The target was a type II toxin-antitoxin system HicA family toxin.

Target sequence: MPSVPVISGQKALRTFTRAGWVYTRRHGSHMILTKPGMNTTLSIPDHKELDTGTLRSLIRKSGLTVEEFINLIY

Starting Fv, numbered sequentially along each chain: VH: EVQLVQSGAEVKKPGASVKVSCKASGYTFTDSQIHWVRQAPGQGLEWIGYIQPQFDLTTYRRKFQGRVTMTADTSTSTVYMELSSLRSEDTAVYYCARLEIKTYPLDYWGQGTLVTVSS VL: DVQVTQSPSSLSASVGDRVTITCRSSQSLVLRNGKNALSWYLHKPGKAPQLLIYEASKRASGVPDRFSGSGSGTDFTLTISSLQPEDFATYYCQQYYLQPFTFGQGTKVEIK

Folding the sequences together gives this model.
């Protein structure tokens, strides 16, 4: 299984937008994303380095595998 | 109602850049995304990427990464797409289109801008 | 990338005919809420593309009810129940399940 990468909140945001998520608002230090047809929102902390447990949870909520997520990082 | 009005046709030489504008009206400019799609002669539609003006957030199709830049001017409700290092295969009609965030379709399109790249 | 493929590439039909166009996706377009991330567009030369159908089956505002969409997963159909002279155009399916967004190659509908 590929490891969850160590990336910033801003890079995670851009990666999820490539998976069709839409940034809708900021709530405190968190960036809120929605995707039409999904039952949940993503709440991404705007940190210089995301906790890997937090990122793993976001990837799971998004419906992506870790490998699919890594392939959208560029 | 909702309108997207694009700048006029352009003729460019290989290696040059082109900047196409798309002026939006009839809705709240910052509540949507503007996508760009092109159609080369005799070909289908090809998605390029988008800008979300509210956050100045851009996403580009990988093949265009490094050659395309999208910007927004909220004071004029206008989006710009600049494509650099033009090649003959970039000859196409370029469309801007609005993405409705709640339903996610490209529901309103500009009239298209012909960009011709020739020696 | 998610590929979508249309059939047929072109067809000829008379006014009043029922026309069926298919779109097949290389992977399922079903979202978690059960909706399908597929749209259909009408495109006439020199004009902007026009959205007809989204979520595989929902008509866009102002689209006549002779246009209907159906299908789920990987197989989708656009139906024009009674072809009108203004329906002469090229039709495109488009997936918005995952970026990059991709379009079918188009189906040209010609009126006899």
């Amino acid at each position: 299984m590929p490891s969850v990468p160590v990336i910033s909140g801003q890079k995670a945001l851009r990666t999820f937008t490539r998976a069709g998520w839409v940034y809708t608002r900021r709530h405190g230090s968190h960036m809120i994303l929605t995707k039409p047809g999904m039952n949940t929102t993503l709440s991404i902390p705007d940190h210089k380095e995301l906790d890997t447990g937090t990122l793993r949870s976001l990837i799971r909520k998004s419906g992506l595998t870790v490998e699919e997520f890594i392939n959208l990082i560029y | 109602e909702v309108q997207l009005v694009q700048s006029g046709a352009e003729v460019k030489k290989p290696g040059a850049s082109v900047k196409v504008s798309c002026k939006a009206s009839g809705y709240t400019f910052t509540d949507s995304q503007i996508h760009w799609v092109r159609q080369a002669p005799g070909q289908g539609l090809e998605w390029i990427g988008y800008i979300q003006p509210q956050f100045d957030l851009t996403t580009y199709r990988r093949k265009f990464q490094g050659r395309v830049t999208m910007t927004a001017d909220t004071s004029t409700s206008t989006v710009y797409m600049e494509l650099s290092s033009l090649r003959s295969e970039d000859t196409a009609v370029y469309y801007c289109a609005r993405l409705e965030i709640k339903t996610y379709p490209l529901d309103y399109w500009g009239q298209g801008t012909l960009v011709t790249v020739s020696s | 990338d998610v590929q979508v493929t249309q059939s047929p590439s072109s067809l000829s039909a008379s006014v009043g005919d029922r026309v069926t166009i298919t779109c097949r996706s290389s992977q399922s377009l079903v979202l978690r809420n059960g909706k399908n991330a597929l749209s259909w567009y009408l495109h006439k030369p020199g004009k902007a593309p026009q959205l007809l159908i989204y979520e595989a089956s929902k008509r866009a505002s102002g689209v006549p009810d002779r246009f209907s969409g159906s299908g789920s997963g990987t197989d989708f159909t656009l139906t024009i129940s009674s072809l009108q002279p203004e329906d002469f155009a090229t039709y495109y399916c488009q997936q918005y399940y995952l970026q990059p967004f991709t379009f079918g190659q188009g189906t040209k509908v010609e009126i006899k």

All structures and binding effects described here were computed rather than measured.

## Mutant 1: VH T58S + VL Y97R

Both original residues hydrogen-bonded through their backbones, VH T58 to target R14 and VL Y97 to target K35. Per the model, binding stayed about level with the starting design, which remained the parent. Both bonds survived, presumably because neither depended directly on the side chain.

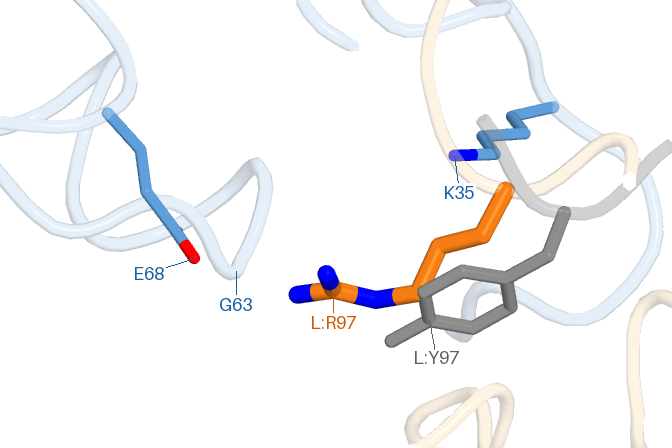
VL Y97R near target K35, G63 and E68, with the old side chain gray, the new one orange and target residues blue. Each close-up shows one of several predicted models, with close polar atoms joined by dashes; some don't hold up in repeat predictions, and the text doesn't count them.

## Mutant 2: VH F55P + VH L57F

In CDR-H2, VH F55 lay against target Y23 and T24, and VH L57 against target R14. Binding was expected to be far stronger than the parent's, and both swaps were kept. VH P55 added target R25 to the old contacts, while VH F57 reached L13, R14, T17 and Y23. The larger ring probably bridged the target's helix and strand better than leucine, though the swaps came together. VL L31 lost its packing on target G37, and VL Y97 its bond to K35.

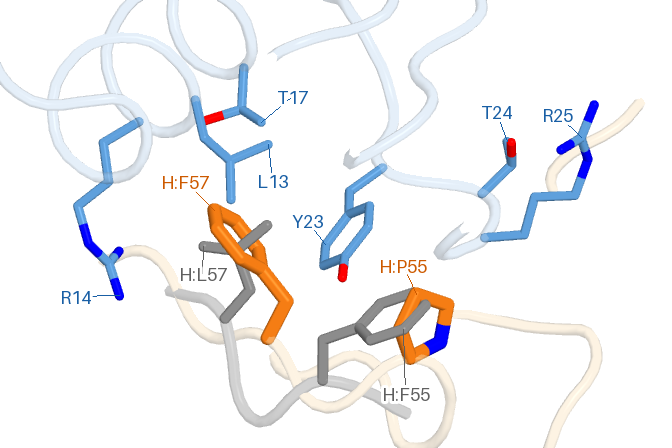
VH L57F and VH F55P with target L13, R14, T17, Y23, T24 and R25.

## Mutant 3: VH P55Y + VL L31T

VH P55 rested on the target's Y23–R25 strand, while VL L31 only grazed target K35 and P36. The mutant was predicted to bind far less avidly than the parent and was dropped. No reliable structure emerged to explain why.

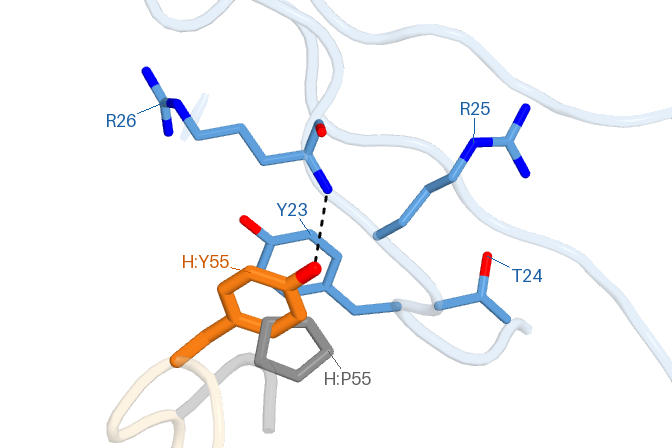
VH P55Y beside target Y23, T24, R25 and R26.

## Mutant 4: VL R32L + VL Q99Y

VL R32 touched target M38. In CDR-L3, VL Q99 hydrogen-bonded to the backbones of target T17 and R18 and leaned on R18. Modelled binding moved downward, so the parent stayed. VL L32 touched target M38 and G63, while VL Y99 kept the R18 contacts but merely lay against T17. Losing the glutamine's hydrogen bond may have cost more than the extra packing returned.

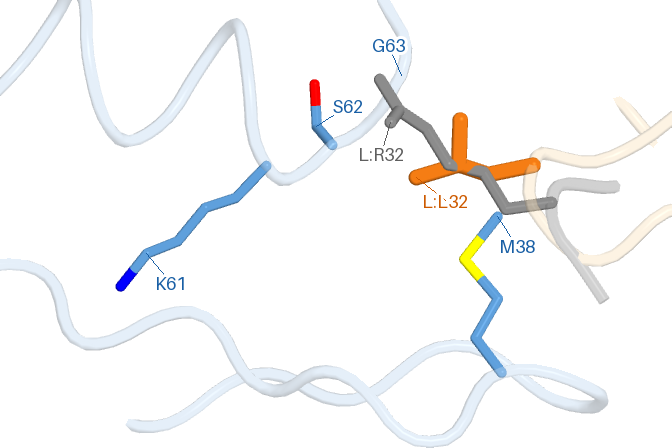
VL R32L near target M38, K61, S62 and G63, with the old binder laid onto the new pose.

## Mutant 5: VL L31T + VL N33Q

In CDR-L1, VL L31 hardly reached the target, while VL N33 sat against target G37 and shared a backbone hydrogen bond with it. The prediction was for stronger binding, and this mutant became the parent. VL T31 bonded to the target G37 backbone and contacted G37 and M38. The longer VL Q33 spanned target G37–N39 and bonded to N39. Polar side chains seemed to suit this loop's available hydrogen-bonding groups. Elsewhere, VH Y104 gained a bond to target T34, and VL K35 and VL Y96 met target G37 and P36, respectively, though VL R32 slipped off M38.

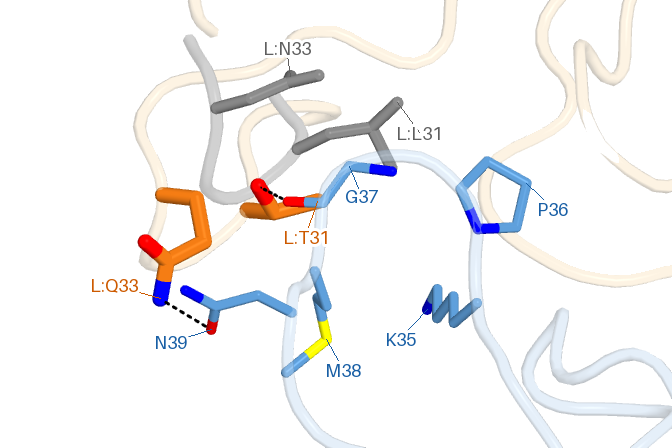
VL N33Q and VL L31T along target K35–N39.

## Mutant 6: VH P55G + VH Y104W + VL Y97L

VH P55 covered target Y23–R25, and VH Y104 bonded to target T34 and touched K35 and P36. VL Y97, again bonded to target K35, also packed against it. The mutant was expected to bind much less avidly than the parent and was discarded. It could not be placed with confidence, so the loss could not be traced to any one swap.

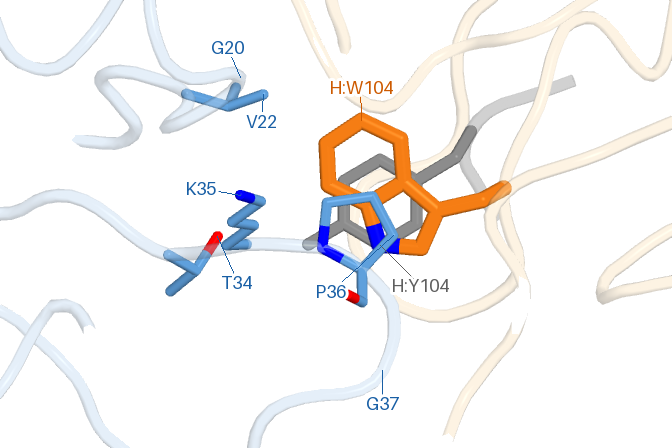
VH Y104W with target G20, V22 and T34–G37.

## Mutant 7: VH F57Q + VL R32Q + VL Y97A

VH F57 bridged target L13, R14, T17 and Y23, VL R32 skimmed target M38 and R60–G63, and VL Y97 held target K35. Computed binding fell steeply, and the parent was retained. There was no trustworthy pose, but trading a well-packed ring at VH 57 for a polar amide was a plausible cause.

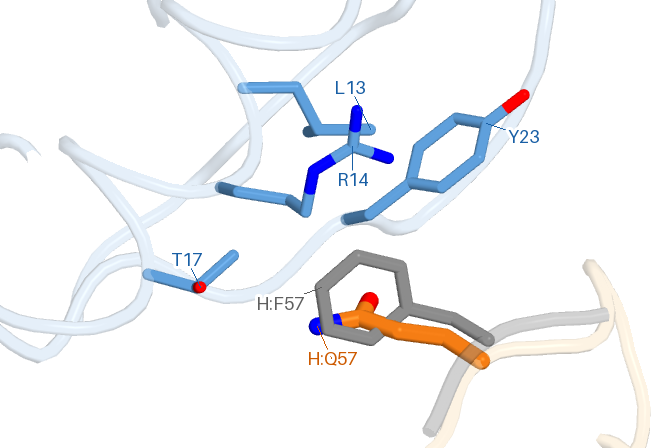
VH F57Q with target L13, R14, T17 and Y23.

## Mutant 8: VH Q52M + VH Y104I

VH Q52 hydrogen-bonded to the target Y23 backbone, and VH Y104 engaged target T34–P36. Expected binding was far weaker than the parent's, and neither swap was kept. The complex was too uncertain to read, although neither new side chain could have supplied an equivalent hydrogen bond.

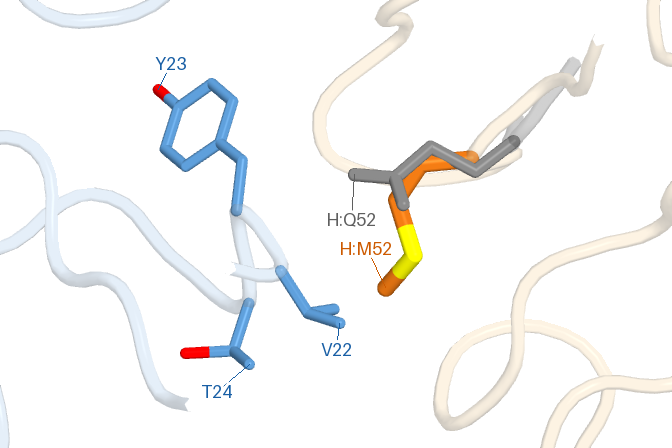
VH Q52M beside target V22, Y23 and T24.

## Mutant 9: VH F57D + VL K35D

VH F57 sat between the target's helix and Y23, and VL K35 touched target G37. This mutant was predicted to bind far less avidly, leaving the parent in place. No dependable pose resulted. Aspartate at VH 57 would probably both give up the ring's packing and be costly to shield from water.

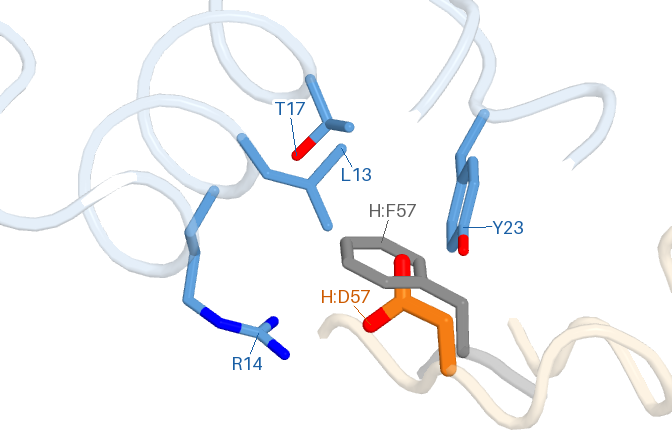
VH F57D with target L13, R14, T17 and Y23, the mutant laid onto the parent's pose.

## Mutant 10: VH Y104F + VL Y96R

Both tyrosines touched target P36, and VH Y104 also contacted K35 and bonded to T34. In the model, binding moved little either way, and the parent stayed. VH F104 kept only target P36, and VL R96 made no lasting contact. VL Y97 let go of target K35, while VL L98 gained target L72. The T34 bond therefore looked dispensable.

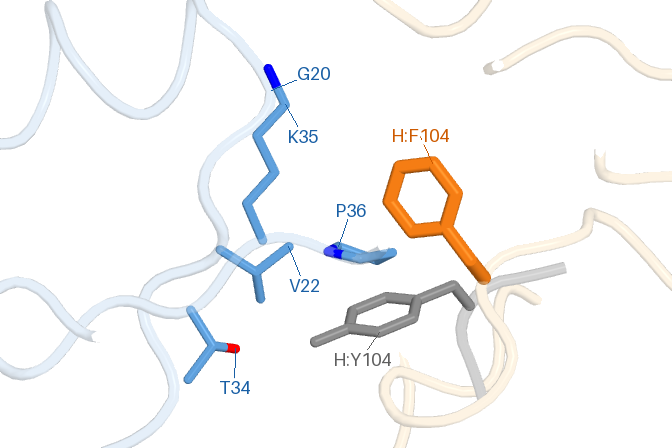
VH Y104F with target G20, V22 and T34–P36.

## Mutant 11: VH F57L + VL T31L

These swaps restored two starting residues, replacing the VH ring on target L13, R14, T17 and Y23 and the VL threonine on target G37 and M38. Binding was expected to be far weaker than the parent's, and the mutant was dropped. Both leucines only brushed the target, and VL Y97 lost its packing against target K35. VH P55 was still present, so proline apparently could not sustain the earlier gains without one or both of these residues.

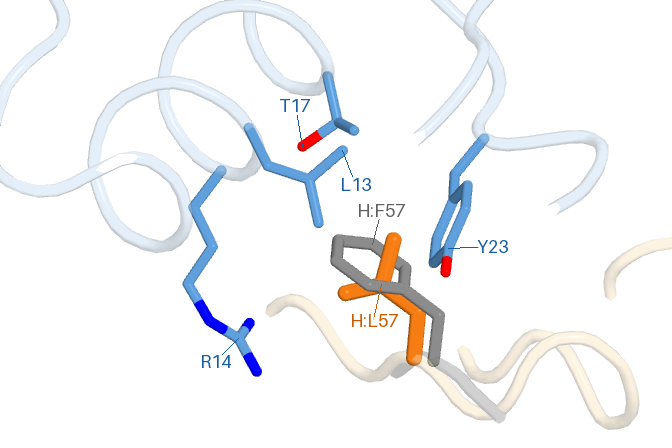
VH F57L with target L13, R14, T17 and Y23.

## Mutant 12: VH L99A + VH I101L + VL R32D

In CDR-H3, VH L99 had no consistent target contact and VH I101 lay on target V22 and T24. VL R32 skimmed target M38 and R60–G63. The mutant was predicted to bind more avidly and became the parent. VH A99 stayed off the target, VH L101 kept both contacts, and VL D32 settled against target M38. VH K102 reached target T24 and VL Q33 gained a backbone bond to G37, while VH Y104 lost target T34 and P36, and VL Y96 lost P36. Removing a positive charge near target R60 and K61 may have helped, but no salt bridge appeared, and the VH swaps could have mattered as much.

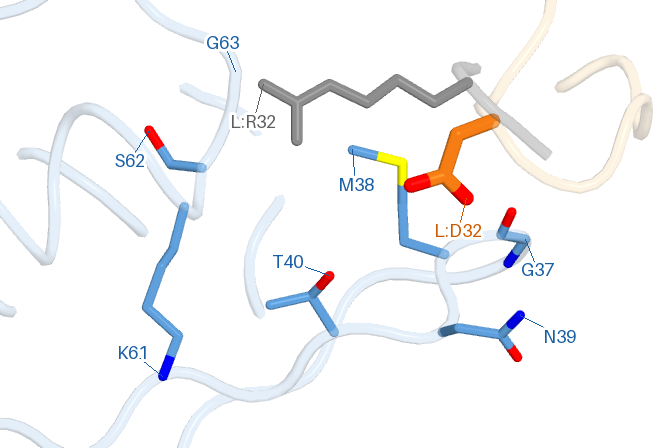
VL R32D near target G37–T40 and K61–G63.

## Mutant 13: VH Q52T + VH T59D + VL Q33W

VH Q52 bonded to the target Y23 backbone, VH T59 grazed target R14 and T17, and VL Q33 gripped target G37–N39. Modelled binding dropped sharply, so the parent stood. VH D59 touched target R14 and formed a salt bridge with R18, but VH T52 lost steady contact and VL W33 kept only packing on target G37. VL T31 also lost target G37, and VH K102 lost T24. One salt bridge apparently could not replace the broken hydrogen bonds.

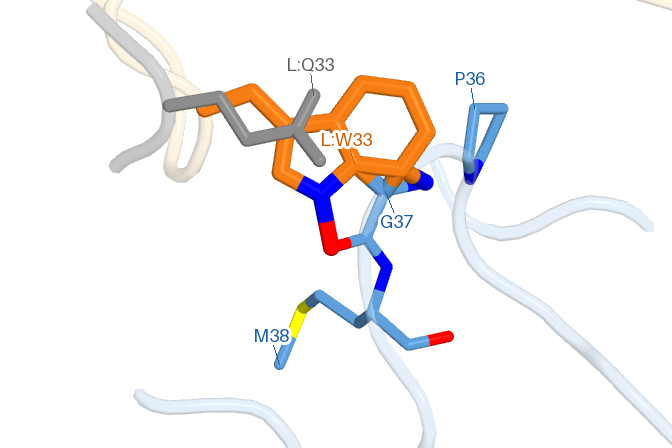
VL Q33W near target P36, G37 and M38, with the old binder laid onto the new pose.

## Mutant 14: VH P55F + VL Q33N

Here VH P55, on target Y23–R25, and VL Q33, on target G37–N39, reverted to the starting residues. Predicted binding was weaker than the parent's, and neither swap was kept. VH F55 touched the same three residues, and VL N33 still bonded to target G37 and N39 but missed M38. VH F57 lost target Y23 and VH K102 lost T24, suggesting that extra bulk at VH 55 may have disturbed nearby packing.

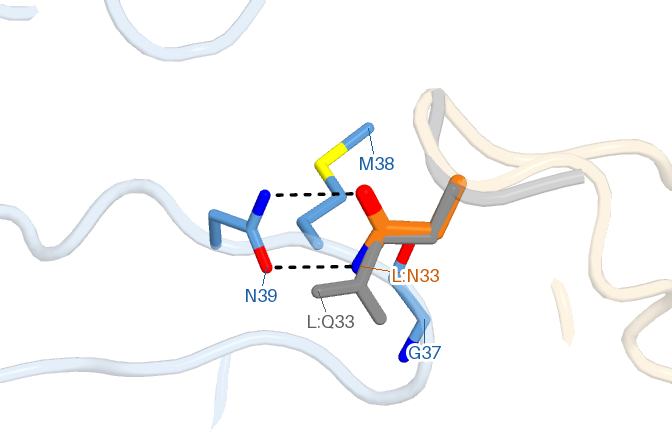
VL Q33N with target G37, M38 and N39.

## Mutant 15: VH P55R + VL Y97H

VH P55 lay along target Y23–R25, and VL Y97 held target K35. The mutant was expected to bind far less avidly than the parent and was set aside. With no reliable pose, repulsion between the new arginine and target R25 remained only a guess.

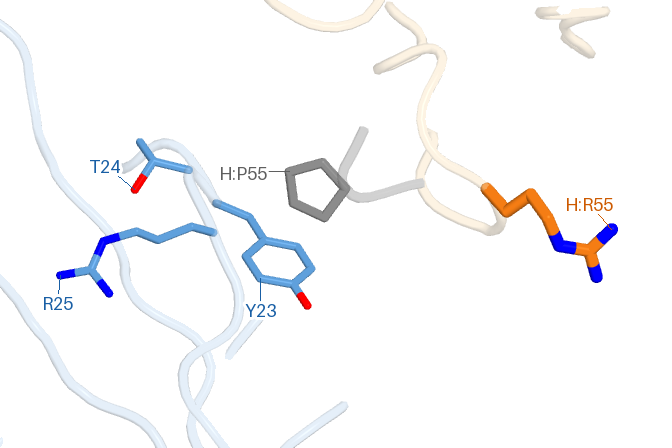
VH P55R with target Y23, T24 and R25, the mutant laid onto the parent's pose.

## What the predictions favored

Mutant 12 was the best design, with a confidently modelled interface and far stronger predicted binding than the start. It carried VH F55P + L57F + L99A + I101L and VL L31T + R32D + N33Q.

Final Fv: VH: EVQLVQSGAEVKKPGASVKVSCKASGYTFTDSQIHWVRQAPGQGLEWIGYIQPQPDFTTYRRKFQGRVTMTADTSTSTVYMELSSLRSEDTAVYYCARAELKTYPLDYWGQGTLVTVSS VL: DVQVTQSPSSLSASVGDRVTITCRSSQSLVTDQGKNALSWYLHKPGKAPQLLIYEASKRASGVPDRFSGSGSGTDFTLTISSLQPEDFATYYCQQYYLQPFTFGQGTKVEIK

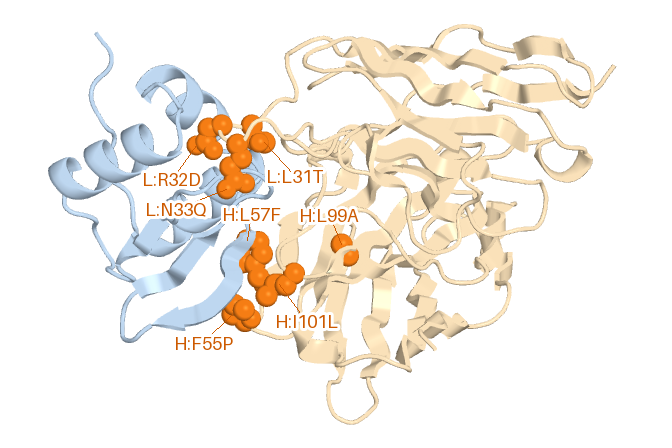
The final complex, with the target pale blue, the binder pale orange and side chains that differ from the start as orange spheres.

The predictions favored holding two parts of this target. At its helix and strand, they favored an aromatic ring at VH 57, a compact proline at VH 55, glutamine at VH 52 to reach the target Y23 backbone, and an aliphatic side chain at VH 101. At its G37–N39 loop, they favored hydrogen bonding from threonine at VL 31 and glutamine at VL 33, perhaps helped by aspartate at VL 32. Glutamine at VL 99 added a bond to the target T17 backbone, whereas the VH Y104 hydroxyl seemed optional.

Because swaps always came in groups, each preference remained an inference. The predictions argued against leucine, glutamine or aspartate at VH 57, bulky residues or glycine at VH 55, and trading the hydrogen-bonding glutamines for hydrophobic or shorter side chains.